Student: How does a binder hold a site where an acidic loop surrounds an exposed leucine, beside a patch of mixed polar and greasy side chains? The target is the host attachment protein from Ciceribacter, possibly just one domain: MSRIVIGRKAWVVVCDGGKALFLRNDGDADLVNLTVADHMGQHVEATRDLGVDQPGRAFSSAGTHRSAMGETDWHDQAETDFLKEIAEKVSELVEAHEIKALILVAPPRALGILRDALDGLPEGVIRAEVAKDMVKETVPEIEKHLASLE

The starting minibinder has 66 residues: DEEEEREDRREIEELKERIRAEAPFGARYLGAKDQPKETREYIRYLQARLRELYRRRRERREARRQ

Co-folded model of the target and the binder:
């Protein structure tokens, strides 16, 4: 039985198909202290964009296209695209030598997509994968949750 | 040195708890209206103290290995 080791300056990316939290351990492996380095999510863009003066979206030709596509297909594609954006950001941070050690925390489907998208990372960068949705937890809750997985 | 380590560990936990009480972090915190300036300054002070305690831990470990 082995616990997850979060070394000093290791990154923990906690995400699902709609939000991502990029955490870094500014403490050490014995006394972990995760701090927020960045985040990605739907919230701010959706609120801002709905205020623009565009003619009714509900009756436009886009509405007809909306009827031709199933909601499941649209949501699955949007989630996949978001996860690929997360992978791109992770890859950029690795290439910039900001991330040298990474722990991925996401639901199983999201992990599968991330794993495929991150296939090109140097060996040993991804130190652990946690198949759990912790994106709604606070940072202290995430710290405790990861510590409990020993 | 062992007593110093024990005291620093206790203070680290207290500071982390105090920061959590002032500004919980996590996805549901992202994008919310933030605290007043005084509260942000207090949080920065607590974080700076936390960084110093972790620095002291590292220095003690390094001194031991030499």

Tutor: It has to pair charges and cover nonpolar surface together. Every structure and outcome here is computed, with no experimental measurement behind it.

Student: Take G26L/Y54R. Binder Gly26 has no steady contact, while Tyr54 lies against target Gly27, Asp28, Leu31 and Asn33 and hydrogen-bonds to Leu31's backbone. What is the net effect?

Tutor: A large predicted loss in binding, with no reliable pose. Losing the ring's fit is a plausible cause, but the loop substitution could contribute.

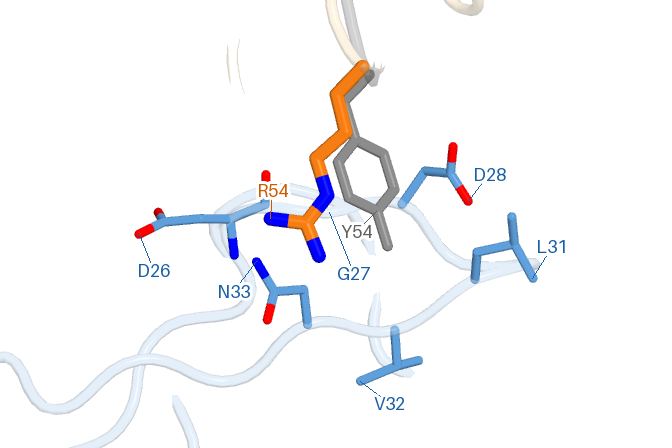
Y54R overlaid on the earlier pose near target Asp28, Leu31 and Asn33, with old side chains gray, new ones orange and target residues blue. Dashes in these pictures mark polar contacts in a single prediction; only those that persist from model to model count as bonds in the text.

Student: Binder Phe25, in the loop between the helices, has no steady partner. What is the outcome of F25Y?

Tutor: No meaningful predicted shift. Tyrosine only grazes target Thr138 and Val139, apparently adding little, so the starting design remains the baseline, our best so far.

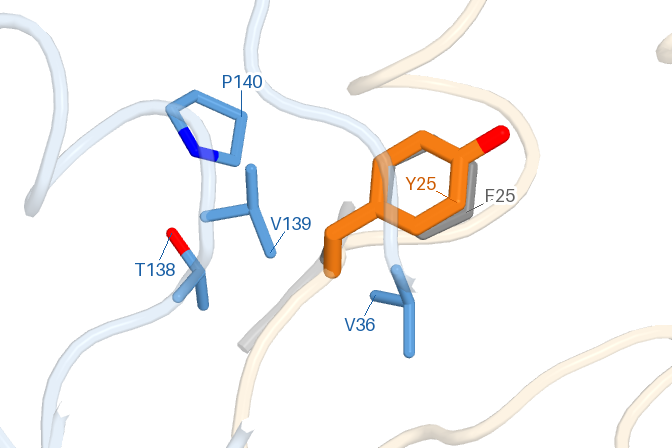
F25Y beside target Thr138 and Val139.

Student: Binder Arg20, in the first helix, rests on target Pro140. Does R20H/F25Y bind more tightly or more loosely?

Tutor: More tightly, by prediction, and it becomes the baseline. His20 touches target Thr138 and Pro140, Tyr25 meets Val139 with packing and a backbone-to-backbone hydrogen bond, and binder Lys16 now contacts target Asn33. Since F25Y alone was neutral, the compact histidine probably helps the loop settle, perhaps together with tyrosine.

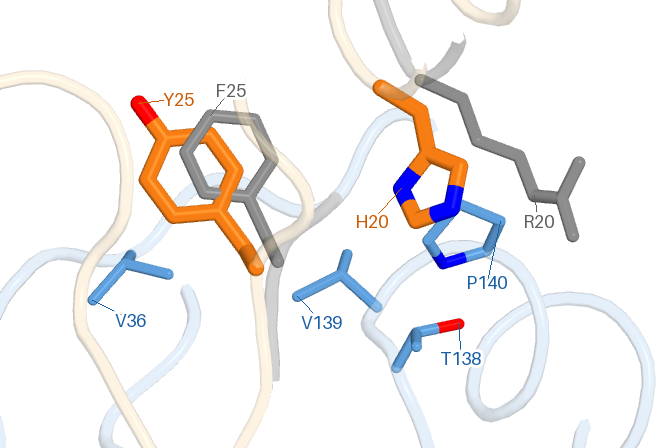
R20H/F25Y near target Thr138, Val139 and Pro140.

Student: Besides touching target Asn33, binder Lys16 hydrogen-bonds to Val32's backbone and forms a salt bridge with Glu143. What happens to affinity with K16T?

Tutor: Predicted affinity falls. Threonine just brushes Asn33, presumably lacking the reach and charge for the rest.

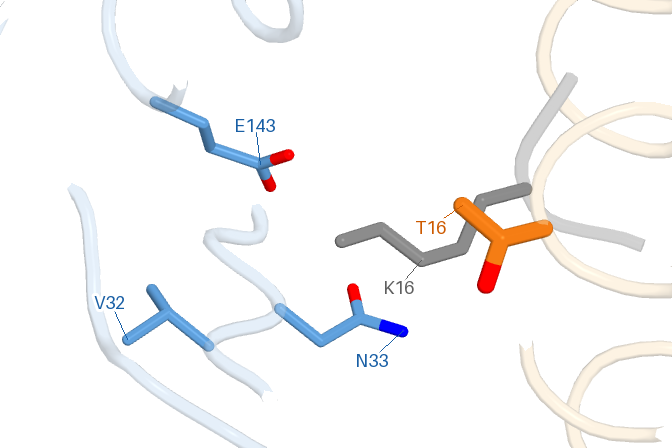
K16T near target Val32, Asn33 and Glu143.

Student: Binder Arg57, in the second helix, pairs with target Asp28 and Asp30 and leans on Leu31. Would R57K lose grip?

Tutor: Yes, the modelled grip loosens sharply, leaving no dependable pose. The charge is retained, so arginine's broad, flat guanidinium group probably matters, offering more hydrogen bonds and packing surface than lysine's tip.

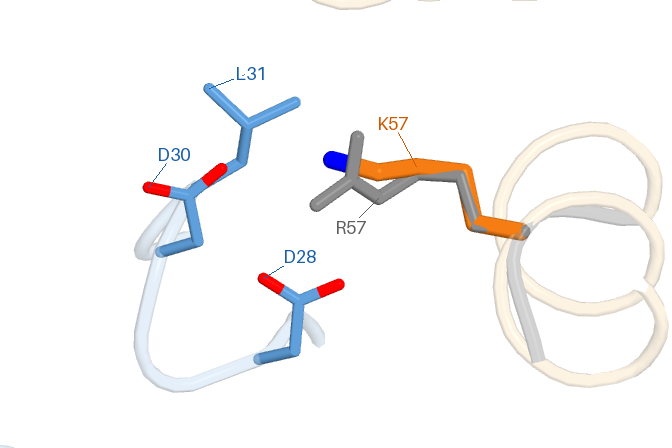
R57K overlaid on the earlier pose near target Asp28, Asp30 and Leu31.

Student: Would you expect K16I/Y25N to loosen the hold? It replaces the binder's partners for target Glu143 and Val139.

Tutor: Yes, the predicted hold loosens. The binder sits differently, with Ile16 against target Arg8, Gly27 and Asp28, and Asn25 without a steady partner. Either substitution could have unsettled the earlier arrangement.

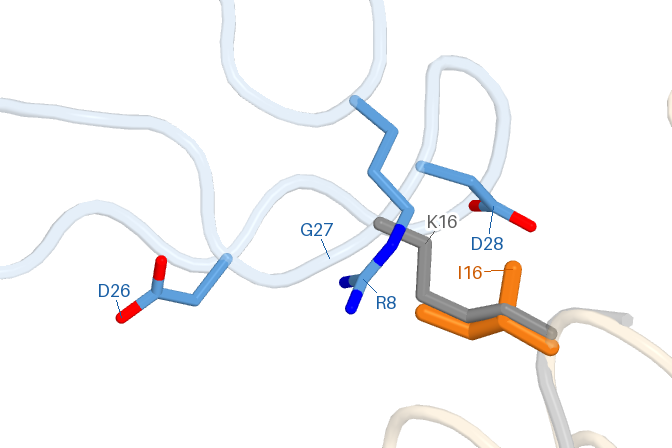
K16I near target Arg8, Gly27 and Asp28, with the old binder overlaid on the new pose.

Student: In the baseline, binder Arg9, like Arg57, pairs with target Asp30 and touches Leu31. What is the net effect of R9Q/R57V?

Tutor: A large computed loss, and no trustworthy pose. Two positive charges leave the acidic loop, though changing Arg57 might suffice, judging by R57K.

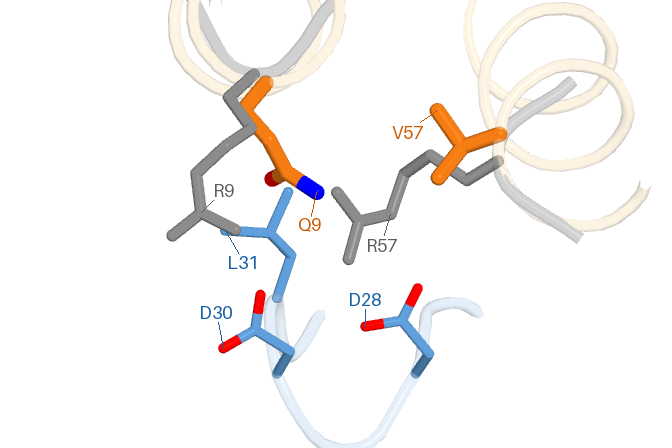
R9Q/R57V overlaid on the earlier pose near target Asp28, Asp30 and Leu31.

Student: Binder Arg58 presses against target Arg8 despite their like charges. What comes of R57E/R58Q, which also replaces the aspartate-pairing Arg57?

Tutor: A steep reduction in predicted binding, with no settled pose. Glutamate probably repels target Asp28 and Asp30, masking whatever Gln58 does.

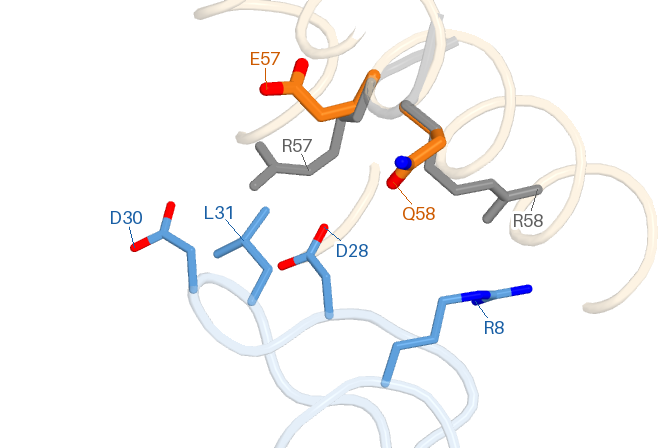
R57E/R58Q overlaid on the earlier pose near target Arg8, Asp28 and Asp30.

Student: Y54A/R58E changes the binder's ring on target Leu31 and its arginine beside target Arg8. Tighter or looser?

Tutor: Far looser, in the prediction, and the pose is unreliable. Glutamate could in principle pair with Arg8, but alanine gives up the ring and its hydrogen bond. Their effects can't be separated.

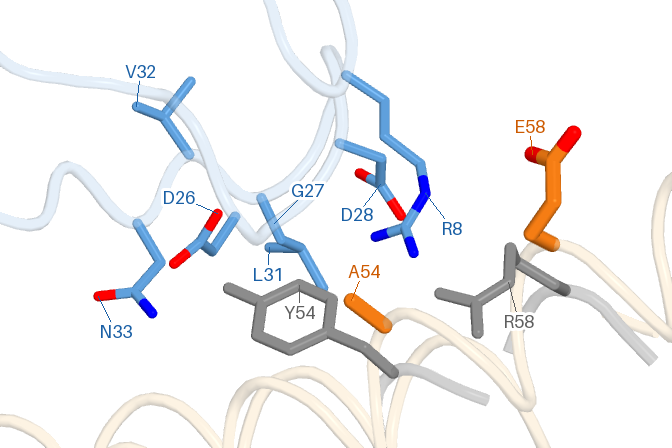
Y54A/R58E near target Arg8, Asp28, Leu31 and Asn33.

Student: What happens to affinity with R9G, at the binder's first-helix contact with target Asp30 and Leu31?

Tutor: Predicted affinity plunges, and no convincing pose emerges. Glycine offers Leu31 no side chain and may also weaken the helix.

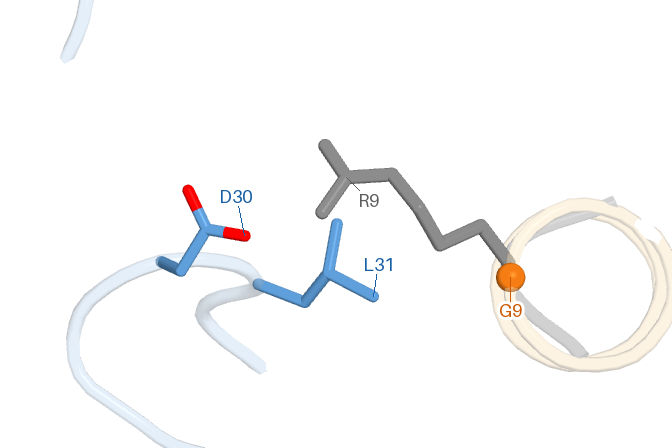
R9G overlaid on the earlier pose near target Asp30 and Leu31.

Student: Binder Ile12, a turn further along, also touches target Leu31. Would I12T lose grip?

Tutor: Yes, the computed grip is much weaker, with no clear placement. Threonine is branched too, but smaller and polar, which suggests Leu31 needs a greasy neighbor here.

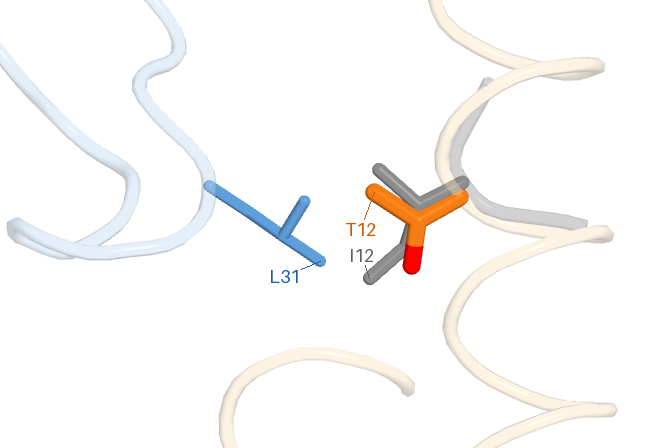
I12T overlaid on the earlier pose beside target Leu31.

Student: In the binder's loop, Gly26 skims target Glu137 and Thr138, and Arg28 skims Val44. Would G26F/R28M loosen the hold?

Tutor: No, the predicted hold is about unchanged. Phe26 reaches target Leu21 and binder Tyr29 meets target Val36, while Met28 has no steady contact. The added packing brings no evident benefit, so the baseline stays.

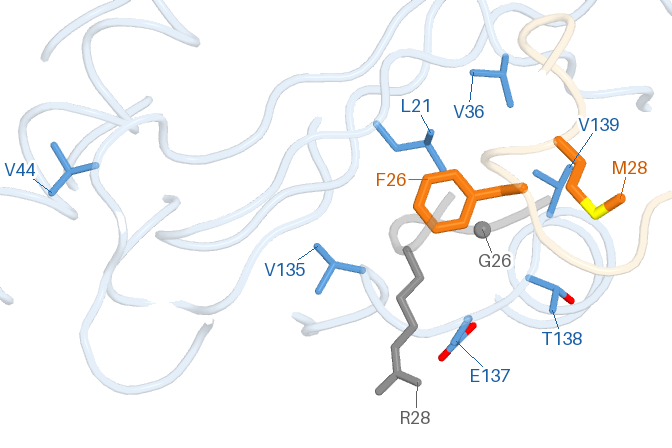
G26F/R28M near target Leu21, Val36 and Val44.

Student: Binder His20 sits on target Thr138 and Pro140. What is the net effect of H20T?

Tutor: Essentially none is predicted. Threonine only grazes Pro140, so histidine's particular contacts seem dispensable, and its earlier benefit may have come from removing arginine. We keep His20.

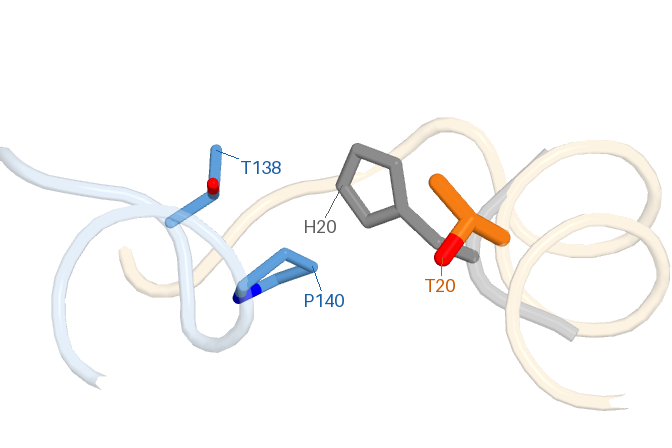
H20T beside target Thr138 and Pro140.

Student: What is the outcome of K16N, replacing the binder lysine that reaches target Val32, Asn33 and Glu143?

Tutor: A large predicted reduction, without a credible pose. Asparagine can hydrogen-bond but, like threonine, is short and uncharged. Why it fares worse than threonine is unclear.

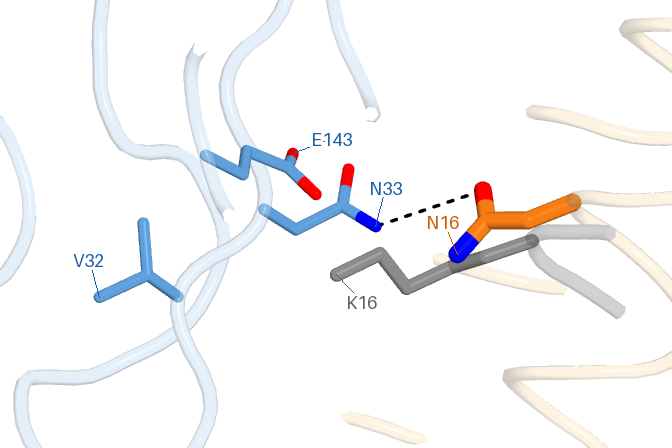
K16N near target Val32, Asn33 and Glu143.

Student: Binder Arg9 still contacts target Asp30 and Leu31. Does R9I bind more tightly or more loosely?

Tutor: More tightly, the prediction says, making it the baseline. Ile9 keeps the Leu31 contact and the pose shifts. Binder Pro24 gains packing on target Thr138 and a backbone hydrogen bond with Val139, and Tyr25 touches target Glu137. Both position 9 and Arg57 lose their salt bridges to Asp30. Considering glycine's result, covering Leu31 seems to matter more here than charge.

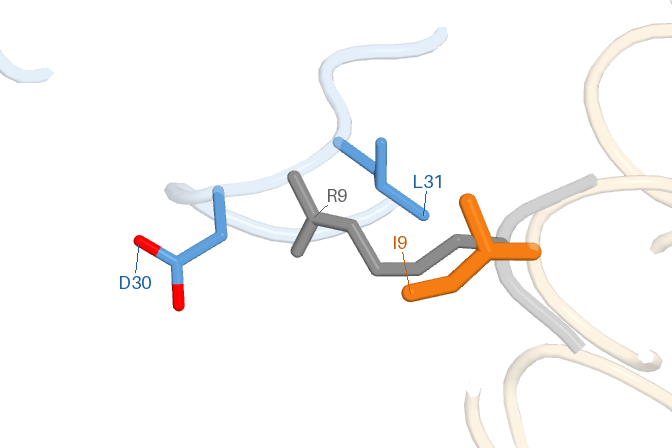
R9I beside target Asp30 and Leu31.

Student: Binder Lys16 retains its contacts with target Val32, Asn33 and Glu143, while Gln35, in the binder's loop, has no steady partner. What does K16R/Q35F do to affinity?

Tutor: Predicted affinity rises, and this becomes the baseline. Arg16 keeps the Glu143 salt bridge and hydrogen-bonds to Asn33 instead of Val32, while binder Arg28 gains packing on target Val36 and Ala37. Phe35 makes no steady contact, so arginine is the likelier contributor, but neither is isolated.

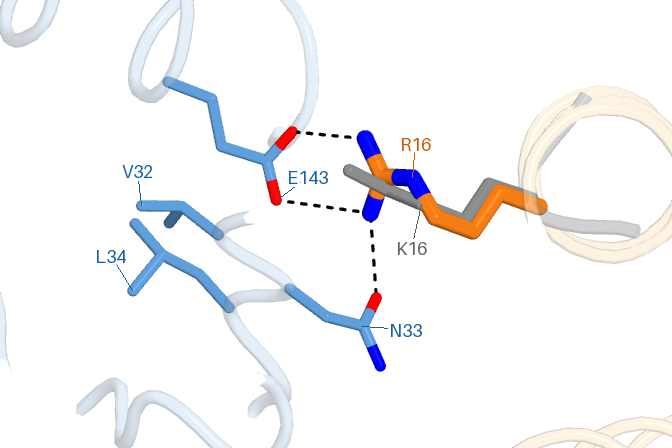
K16R near target Val32, Asn33 and Glu143.

Student: Binder Pro24 meets target Thr138 and Val139, and Leu50, in the second helix, scarcely reaches target Asn33. Would P24V/L50Y lose grip?

Tutor: Yes, the modelled grip weakens greatly, with no reliable pose. Proline may hold the loop in shape for its backbone hydrogen bond, or tyrosine may crowd the interface.

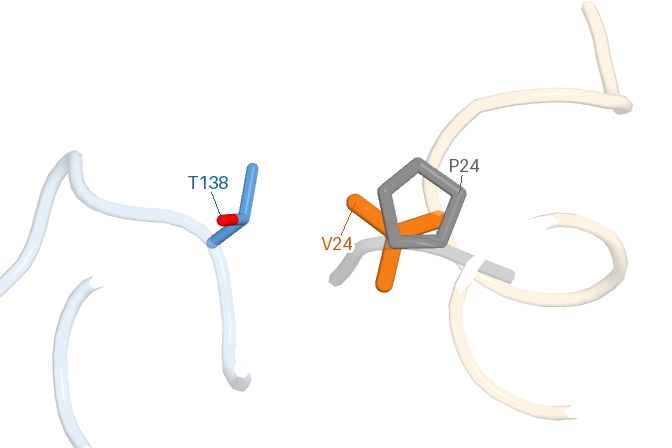
P24V overlaid on the earlier pose beside target Thr138.

Student: Would R16L/R58K loosen the hold? Binder Arg16 engages target Asn33 and Glu143, and Arg58 still lies against target Arg8.

Tutor: Yes, the predicted hold loosens drastically, and the pose is uncertain. Leucine can supply neither the salt bridge nor the side-chain hydrogen bond, fitting the other losses at position 16, though Lys58 may share the blame.

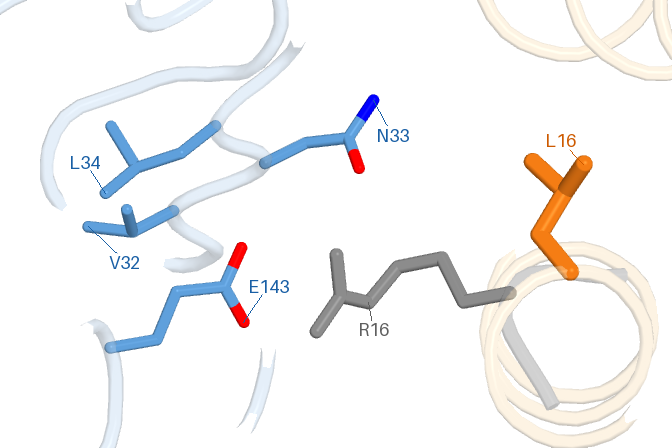
R16L overlaid on the earlier pose near target Asn33 and Glu143.

Student: Which design is best overall?

Tutor: The one carrying R9I/K16R/R20H/F25Y/Q35F, with a confidently modelled interface and far better predicted binding than the start: DEEEEREDIREIEELRERIHAEAPYGARYLGAKDFPKETREYIRYLQARLRELYRRRRERREARRQ

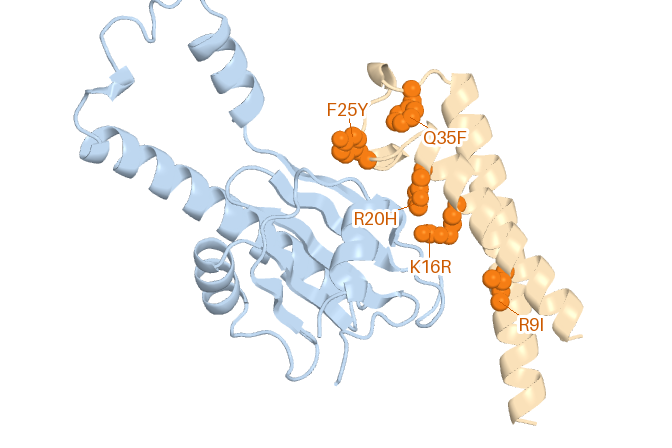
The final complex, with the target pale blue, the binder pale orange and side chains that differ from the start as orange spheres.

Student: So what does this target want from a binder?

Tutor: The predictions favor surrounding target Leu31 with binder Ile9, Ile12 and Tyr54, whose ring packs there while it hydrogen-bonds to the target backbone. They favor arginine at binder position 57, facing target Asp28, with Arg61 pairing with Asp28 and Asp30. Position 16 does best with a long, positive side chain that reaches target Asn33 and Glu143.

In the binder's loop, Pro24 and Tyr25 lie along target Glu137 to Val139, while Arg28 and Tyr29 cover the strands around Val36, although Arg28 appears replaceable. Position 20 accepts histidine or threonine. Arg58 is never changed alone, so its value remains open.

The predictions argue against glycine at 9, a small polar residue at 12, uncharged residues at 16 and even lysine at 57. Replacing Tyr54 or Pro24 also looks risky, though that evidence comes only from paired substitutions.